# A minibinder against a Cytophagia glutaredoxin

The binder covers a mostly helical surface of a glutaredoxin from Cytophagia. Along one target helix, lysines give way to a nonpolar patch, then an aspartate and a loop bearing a serine.

Target sequence: MQFHPNEMFLLYNPQSSDGKKTKAMALDICSNINEVDSLNEKFGPTYWKEVITMLGVEPMALLDQSHPDFKSKVGSQTYTMTGWLDVIMHNPQLIKNPIAIFNGKAIICHQPADILKLGTPKSASKVLPHLKREE

Starting binder, 70 residues: SRRETARRIRLRMRSFMDLLEDSPDNDEWVLAVLEYGKRRYPNNPVFKRALRAMRRFIERVRREFARRRQ

Predicted structure:
């Protein structure tokens, strides 16, 4: 098992505002966080296959299709699982973040508050503060 | 446990301070999250103290941010 009990794995961009917010909210449910910079990870294919399996998604769901490199690196090609793992390993800039794993659950966060879904059902189901975005 | 809750509160406050040092325009977001925390930790003395300290920290951040715009 590559994920320790009572430790949250958090793959995120520590330079981003959303990444920092996500970590701050994660500390509400777990103080022991294994932080991994999404652009500096060197995980192998077995590790990524386990992450995909835990997320319960198709491999393409890990990839940010709006990223400028998506078309040139992925395009419209059809890949086997091995092919998808190769794409993921060689293109960390395309991988969606944050990704968090805690207590055998995995989630891709689309907003910082999503991290709370890994907590107790009470925390995940409560109404979180409505937060206005500055634009 | 109470000790683990206190530890989480302190770690979260440090993480919020780090966020505000880098991105001070998130002050209202931090306050909104902490206002929700009052419902979760009613009468918790660690949380009450941390919230007061955070409000003072945010006032300092707001003053410094305003000075830089002059």
């Amino acid at each position: 098992m590559q994920f320790h009990p009572n430790e949250m794995f958090l793959l995120y961009n520590p330079q981003s505002s959303d990444g920092k917010k996500t970590k701050a909210m994660a500390l509400d449910i777990c103080s022991n966080i294994n932080e991994v910079d999404s652009l500096n990870e060197k995980f192998g294919p077995t590790y990524w296959k386990e992450v995909i399996t835990m997320l319960g998604v198709e491999p393409m769901a890990l990839l940010d299709q709006s990223h400028p490199d998506f078309k040139s690196k992925v395009g419209s090609q059809t890949y086997t699982m091995t092919g998808w793992l190769d794409v993921i390993m060689h293109n960390p800039q395309l991988i969606k973040n944050p990704i968090a794993i805690f207590n055998g659950k995995a989630i891709i966060c689309h907003q910082p508050a999503d991290i709370l879904k890994l907590g107790t059902p009470k925390s995940a189901s409560k109404v979180l503060p409505h937060l206005k975005r500055e634009e | 446990s109470r000790r683990e809750t206190a530890r989480r509160i302190r770690l979260r406050m440090r993480s919020f301070m780090d966020l505000l040092e880098d991105s001070p325009d998130n002050d209202e977001w931090v306050l909104a999250v902490l206002e929700y925390g009052k419902r979760r930790y009613p009468n918790n003395p660690v949380f009450k103290r941390a919230l007061r300290a955070m409000r003072r920290f945010i006032e300092r951040v707001r003053r410094e941010f305003a000075r830089r715009r002059q």

Binder helix 1 initially reaches from target Ser31 to Lys20, while helix 2 meets target Lys21, Asp28 and the C-terminal tail. All structures and binding effects here are predicted by computation, not measured in a laboratory. Each variant makes substitutions in the incumbent, the best binder so far, and replaces it only if better.

## Helix 1 and outlying positions

Do p.Arg7Met and p.Arg8Tyr together make the binder stick better?

Result: No, predicted binding worsens. In the incumbent, Arg7 hydrogen-bonds to target Ser31, and binder Arg8 lies against target Ile29 and bonds to its backbone. The variant cannot be placed reliably on the target. Losing the arginines' hydrogen-bond donors may matter, but neither substitution can be singled out.

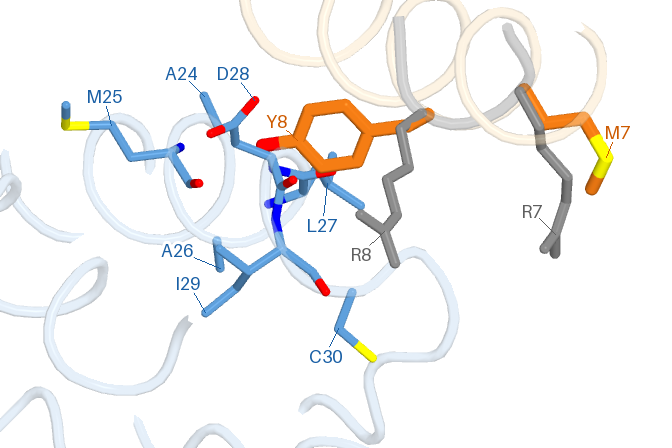
Substitutions p.Arg7Met and p.Arg8Tyr overlaid on the incumbent's pose near target Ala24 to Cys30, with old side chains gray, new ones orange and target residues blue. The close-ups each come from a single predicted structure, whose polar contacts are dashed; some don't hold up in repeat predictions, and the text doesn't count them.

How is binding affected by p.Asp22Asn?

Result: Negatively, in the prediction. Binder Asp22, on helix 1, forms a salt bridge with target Lys20, and the variant has no dependable binding position. Asparagine plausibly surrenders the charge without adding enough surface to compensate.

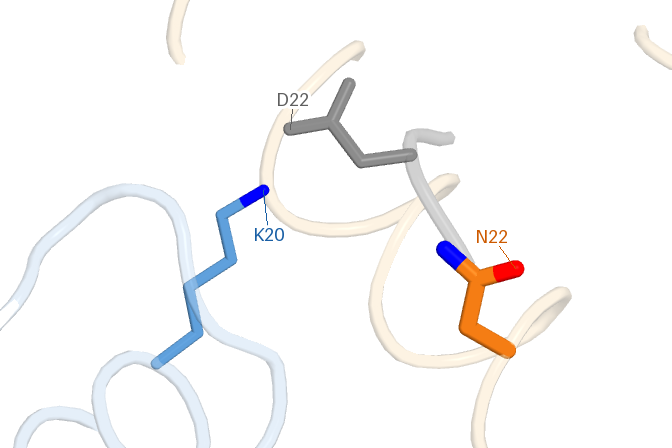
Substitution p.Asp22Asn overlaid on the incumbent's pose beside target Lys20.

Would p.Arg12Met give a stronger or weaker binder?

Result: Much stronger, as modelled, and this variant becomes the incumbent. Binder Arg12 hydrogen-bonds to the target's Ala24 backbone, rests against its Leu27 and Asp28, and forms a salt bridge with the latter. Methionine only grazes these residues. Binder Tyr36 gains contact with target Leu116, while binder Val33 loses target Leu131. The contacts do not readily explain the gain, though a smaller, uncharged side chain may fit this partly nonpolar spot better.

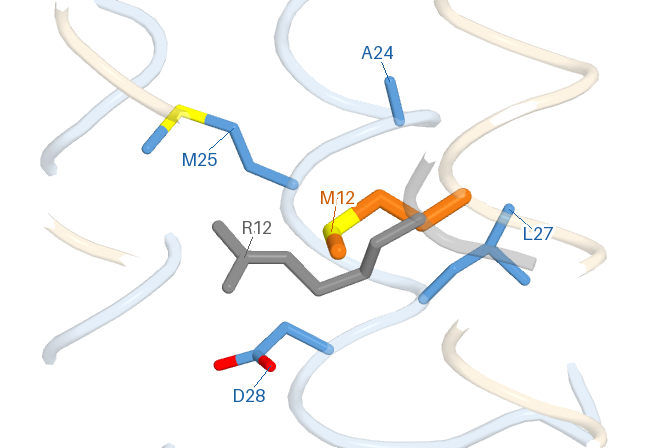
Substitution p.Arg12Met beside target Ala24, Leu27 and Asp28.

Do p.Thr5Val and p.Arg63Ala together leave binding unchanged?

Result: No, computed binding goes down. Neither position, on helices 1 and 3 respectively, consistently touches the target before or after. Binder Tyr36 loses its contact with target Leu116, so the effect may be indirect.

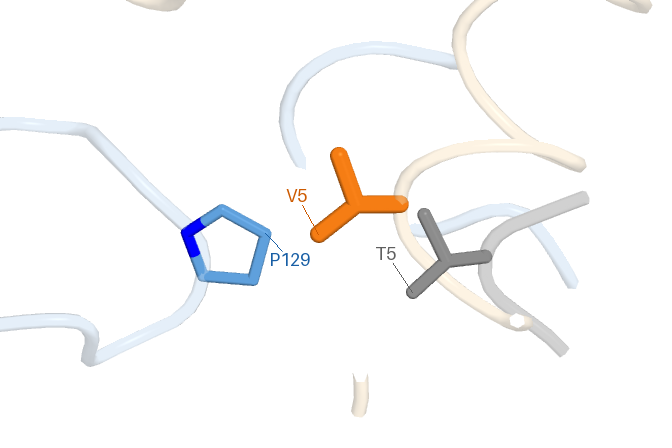
Substitution p.Thr5Val with target Pro129.

## The end of the target helix

Would p.Arg8Gln make this binder worse or better?

Result: Far worse, by prediction. Binder Arg8 now hydrogen-bonds to the backbone of target Asp28 and Ile29 and leans on target Cys30 and Ser31. With glutamine, no convincing arrangement emerges. Backbone carbonyls at a helix end suit a positively charged donor, and glutamine may lack the necessary charge and reach.

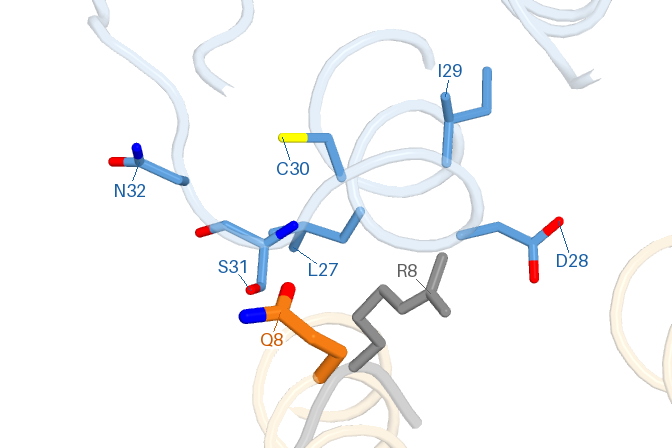
Substitution p.Arg8Gln overlaid on the incumbent's pose near target Leu27 to Asn32.

Would p.Arg8Tyr with p.Asp22Asn count as affinity-maturing?

Result: No, predicted affinity erodes sharply. The pair removes the arginine that bonds to the backbone of target Asp28 and Ile29, along with the charge that pairs with target Lys20. The variant's placement is uncertain, and the loss cannot be apportioned between the substitutions.

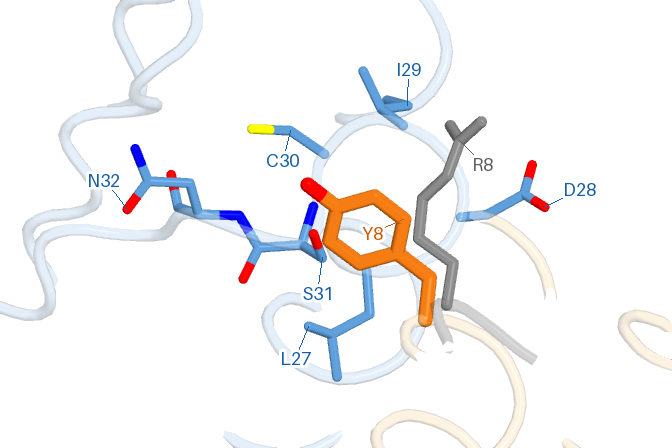
Substitution p.Arg8Tyr overlaid on the incumbent's pose near target Leu27 to Asn32.

Does p.Arg8Val help the binder hold the target?

Result: No, modelled binding is much worse, again without a trustworthy placement. Valine's short side chain cannot donate hydrogen bonds, so it probably cannot replace arginine against the backbone of target Asp28 and Ile29.

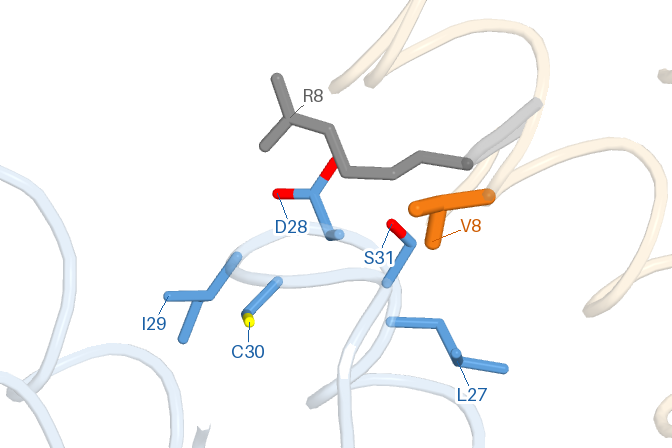
Substitution p.Arg8Val overlaid on the incumbent's pose near target Leu27 to Ser31.

## Around the target's lysines

What does p.Ser15Glu do to binding?

Result: It improves predicted binding and is carried forward. On helix 1, serine touches only target Ala24, whereas glutamate also reaches target Leu27 and forms a salt bridge with target Lys23. Binder Ser23 gains a hydrogen bond to target Ser17, and binder Val33 and Tyr36 meet target Leu131. Reach, charge or these distant adjustments could contribute.

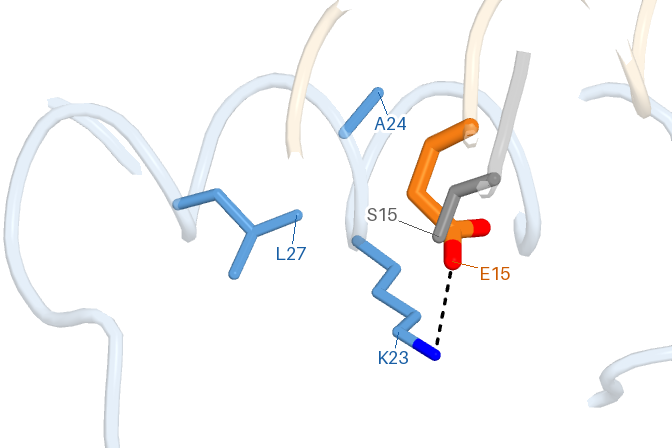
Substitution p.Ser15Glu beside target Lys23, Ala24 and Leu27.

Is the binder stronger or weaker with p.Asn26Leu?

Result: Much weaker, as computed. Binder Asn26, on helix 2, sits against target Lys21 and hydrogen-bonds to it. Leucine instead touches target Ala113, with the binder docked differently. This suggests that the polar amide helps set the binder's orientation.

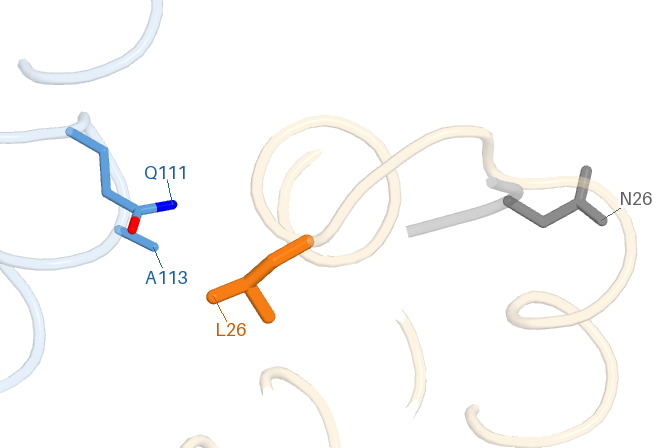
Substitution p.Asn26Leu near target Gln111 and Ala113, with the incumbent overlaid on the new pose.

## The periphery and the Asp28 backbone of the target

Does p.Glu21Leu leave binding unchanged?

Result: No, predicted binding goes up, making this the incumbent. Neither side chain at this helix 1 position keeps contact with the target. Binder Met12 settles against target Leu27 and Asp28, and binder Tyr36 gains a hydrogen bond to that aspartate while leaving target Leu131. Binder Ser23 loses its bond to target Ser17, and binder Asn26 its packing against target Lys21. Leucine favors helices and may subtly adjust the binder's fit.

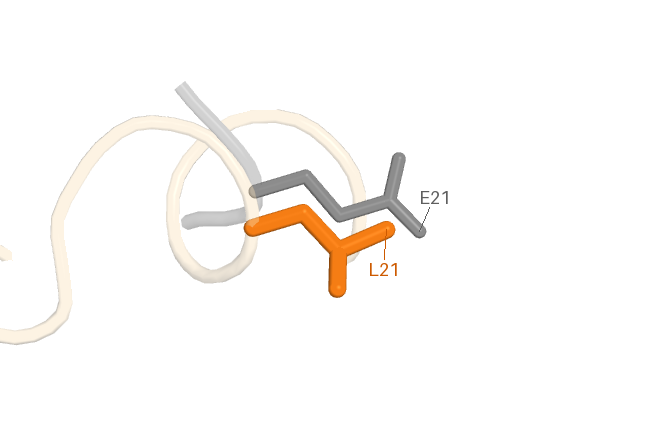
Substitution p.Glu21Leu, with no target residue nearby.

Would p.Arg63Ala alone make binding worse or better?

Result: Neither, in the model, so the incumbent stays. Both side chains on helix 3 lack lasting target contacts, although binder Tyr36 loses target Leu128. This hints that p.Thr5Val caused the earlier pair's decline, but the background has since changed.

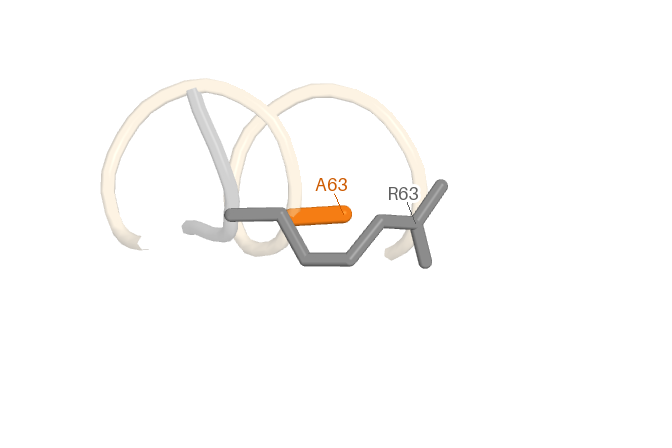
Substitution p.Arg63Ala, with no target residue nearby.

Is p.Arg8Val affinity-maturing in this newer incumbent?

Result: No, expected affinity falls steeply. Arginine hydrogen-bonds to the backbone of target Asp28, whereas valine merely touches that residue. The binder shifts: its Glu4, Leu11 and Tyr36 lose interactions with target Ser31, Leu27 and Asp28, respectively. New contacts around target Ser17 and Lys21 apparently cannot replace the backbone anchor.

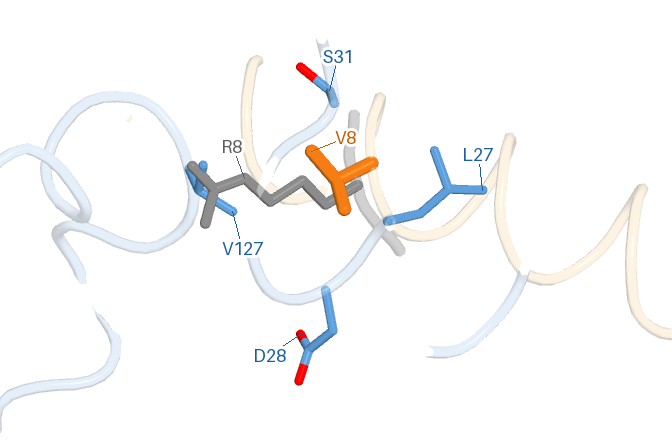
Substitution p.Arg8Val near target Leu27, Asp28 and Ser31, with the incumbent overlaid on the new pose.

## Helix 2 and the nonpolar patch

Do p.Val33Ala and p.Arg69Ala together make the binder stick better?

Result: Yes, predicted binding improves, and both are kept. On helix 2, valine brushes target Leu131, while alanine lightly meets target Met25. Binder Phe16 and Tyr36 now also press against that methionine. Position 69, on helix 3, has no persistent target contact either way. A smaller residue 33 may let the aromatic rings approach, but neither substitution is tested alone.

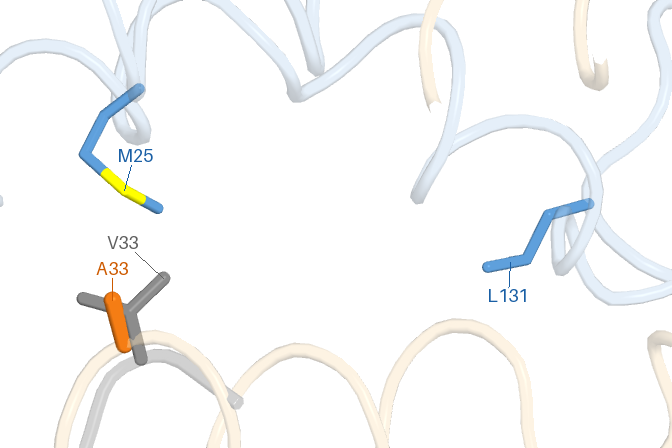
Substitution p.Val33Ala with target Met25 and Leu131.

How does binding respond to p.Trp29Leu?

Result: Very negatively, as modelled. Binder Trp29 spans target Lys21, Met25 and Pro112, and the leucine variant finds no reliable seat. Leucine is also nonpolar but probably too small to cover the same surface.

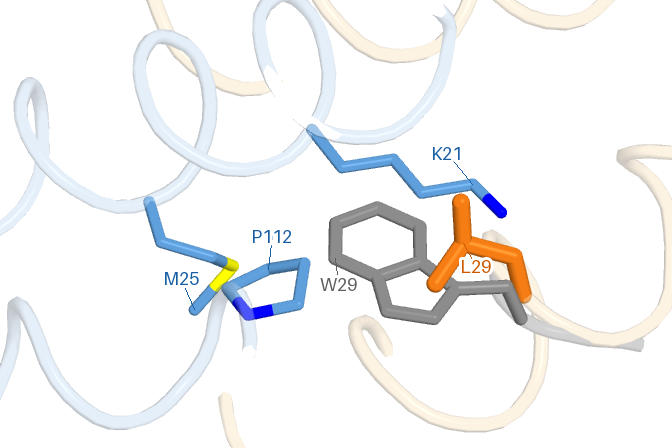
Substitution p.Trp29Leu overlaid on the incumbent's pose near target Lys21, Met25 and Pro112.

Would p.Arg7Asn with p.Tyr36Asp give a stronger or weaker binder?

Result: Neither; predicted binding is comparable, and the incumbent stays. Binder position 7 goes from hydrogen-bonding target Ser31 to skimming it. Binder Tyr36 contacts target Met25, Asp28 and Leu116, whereas aspartate bonds to the backbone of target Leu128 and touches target Leu131. Among other shifts, binder Arg40 gains target Leu116 and binder Phe16 loses target Met25. Gains and losses may cancel.

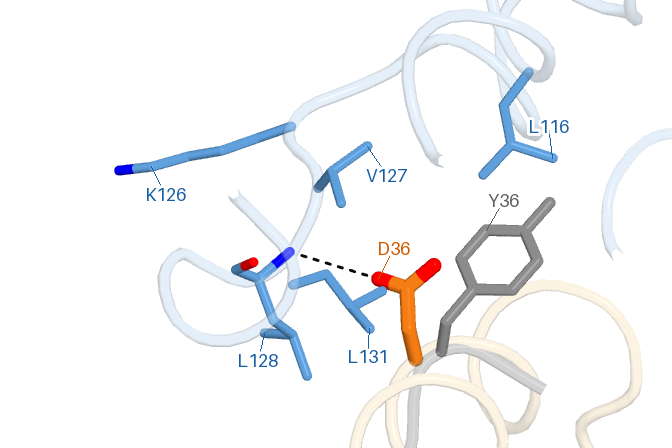
Substitution p.Tyr36Asp near target Leu116, Leu128 and Leu131, with the incumbent overlaid on the new pose.

## Acidic positions on helices 1 and 3

Does p.Asp22Trp leave binding unchanged?

Result: Yes, computed binding is about the same, and the substitution is not kept. The salt bridge to target Lys20 gives way to packing across target Gln15, Ser16, Ser17 and Lys20. Unlike asparagine earlier, tryptophan may offer enough surface to repay the lost charge.

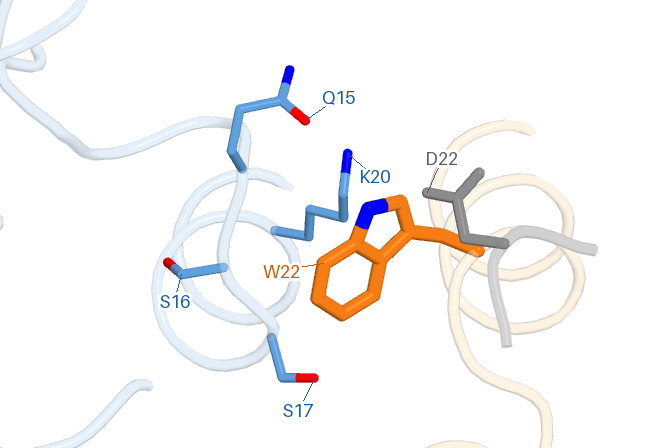
Substitution p.Asp22Trp beside target Gln15, Ser16, Ser17 and Lys20.

Would p.Glu15Ala make this binder worse or better?

Result: Neither, by prediction, so glutamate stays. Alanine retains target Ala24 but loses target Leu27 and the salt bridge to target Lys23, while binder Arg8 gains target Cys30 and Ser31. Despite glutamate's earlier advantage over serine, its bridge seems dispensable here. Both glutamate and alanine favor helices more than serine does, which could explain both outcomes.

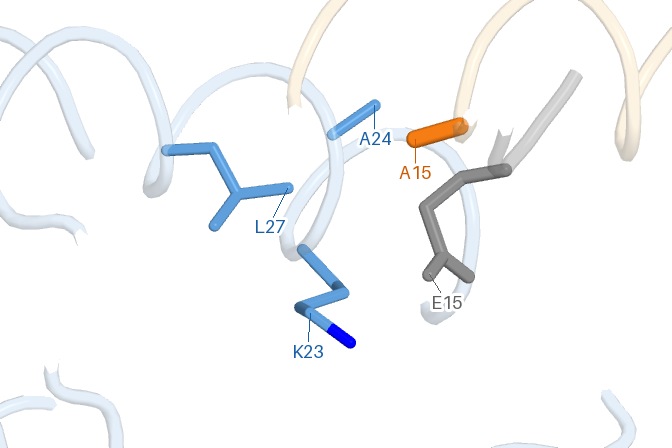
Substitution p.Glu15Ala beside target Lys23, Ala24 and Leu27.

Would p.Glu59Pro count as affinity-maturing?

Result: No, predicted affinity stays flat, and the incumbent stands. Neither residue at this helix 3 position steadily engages the target. Binder Arg8 gains target Cys30 and Ser31, and binder Arg40 bonds to target Ser123. Proline often disrupts helices, but may be tolerated away from the interface.

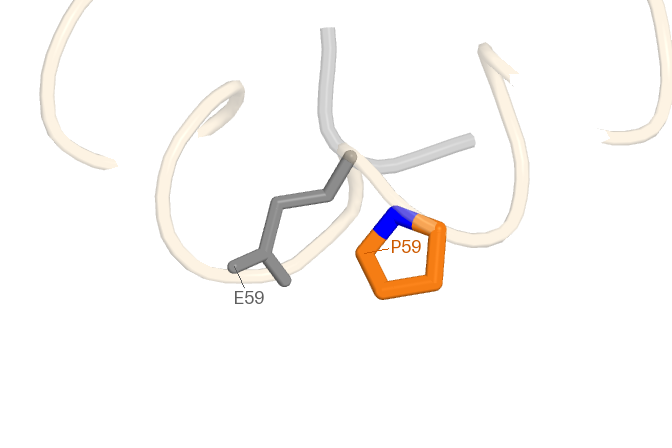
Substitution p.Glu59Pro, with the incumbent overlaid on the new pose and no target residue nearby.

## The whole interface

The best design carries p.Arg12Met, p.Ser15Glu, p.Glu21Leu, p.Val33Ala and p.Arg69Ala. It is predicted to bind far better than the start, with a confidently modelled interface.

Final binder: SRRETARRIRLMMREFMDLLLDSPDNDEWVLAALEYGKRRYPNNPVFKRALRAMRRFIERVRREFARRAQ

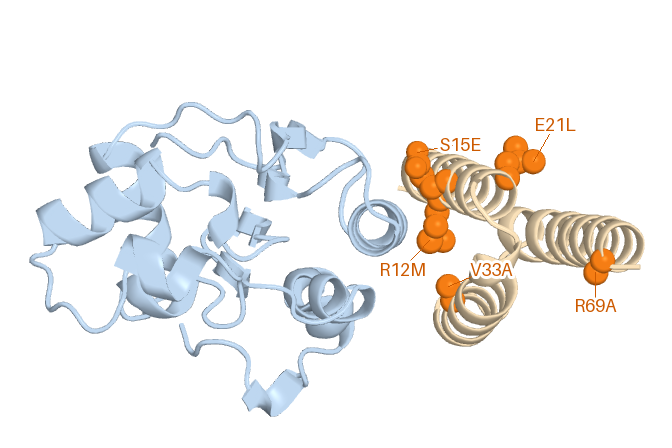
The final complex, with the target pale blue, the binder pale orange and side chains that differ from the start as orange spheres.

The predictions favor binder Arg8 near the end of the target helix, although its contacts vary between models, polar Asn26 by target Lys21, and broad, aromatic Trp29 over target Met25 and Pro112. They prefer methionine to arginine at binder position 12, and leucine to glutamate at 21. Position 15 accepts glutamate or alanine, and 22 accepts aspartate or tryptophan.

Around these positions, binder Leu11, Phe16, Leu19 and Tyr36 supply packing, binder Glu4 and Arg7 bond to target Ser31, and binder Arg40 and Tyr41 engage target Asp28. Of these, Arg7 and Tyr36 appear replaceable together, and the rest are untested. The predictions argue against glutamine or valine at binder position 8, asparagine at 22, and leucine at 26 or 29.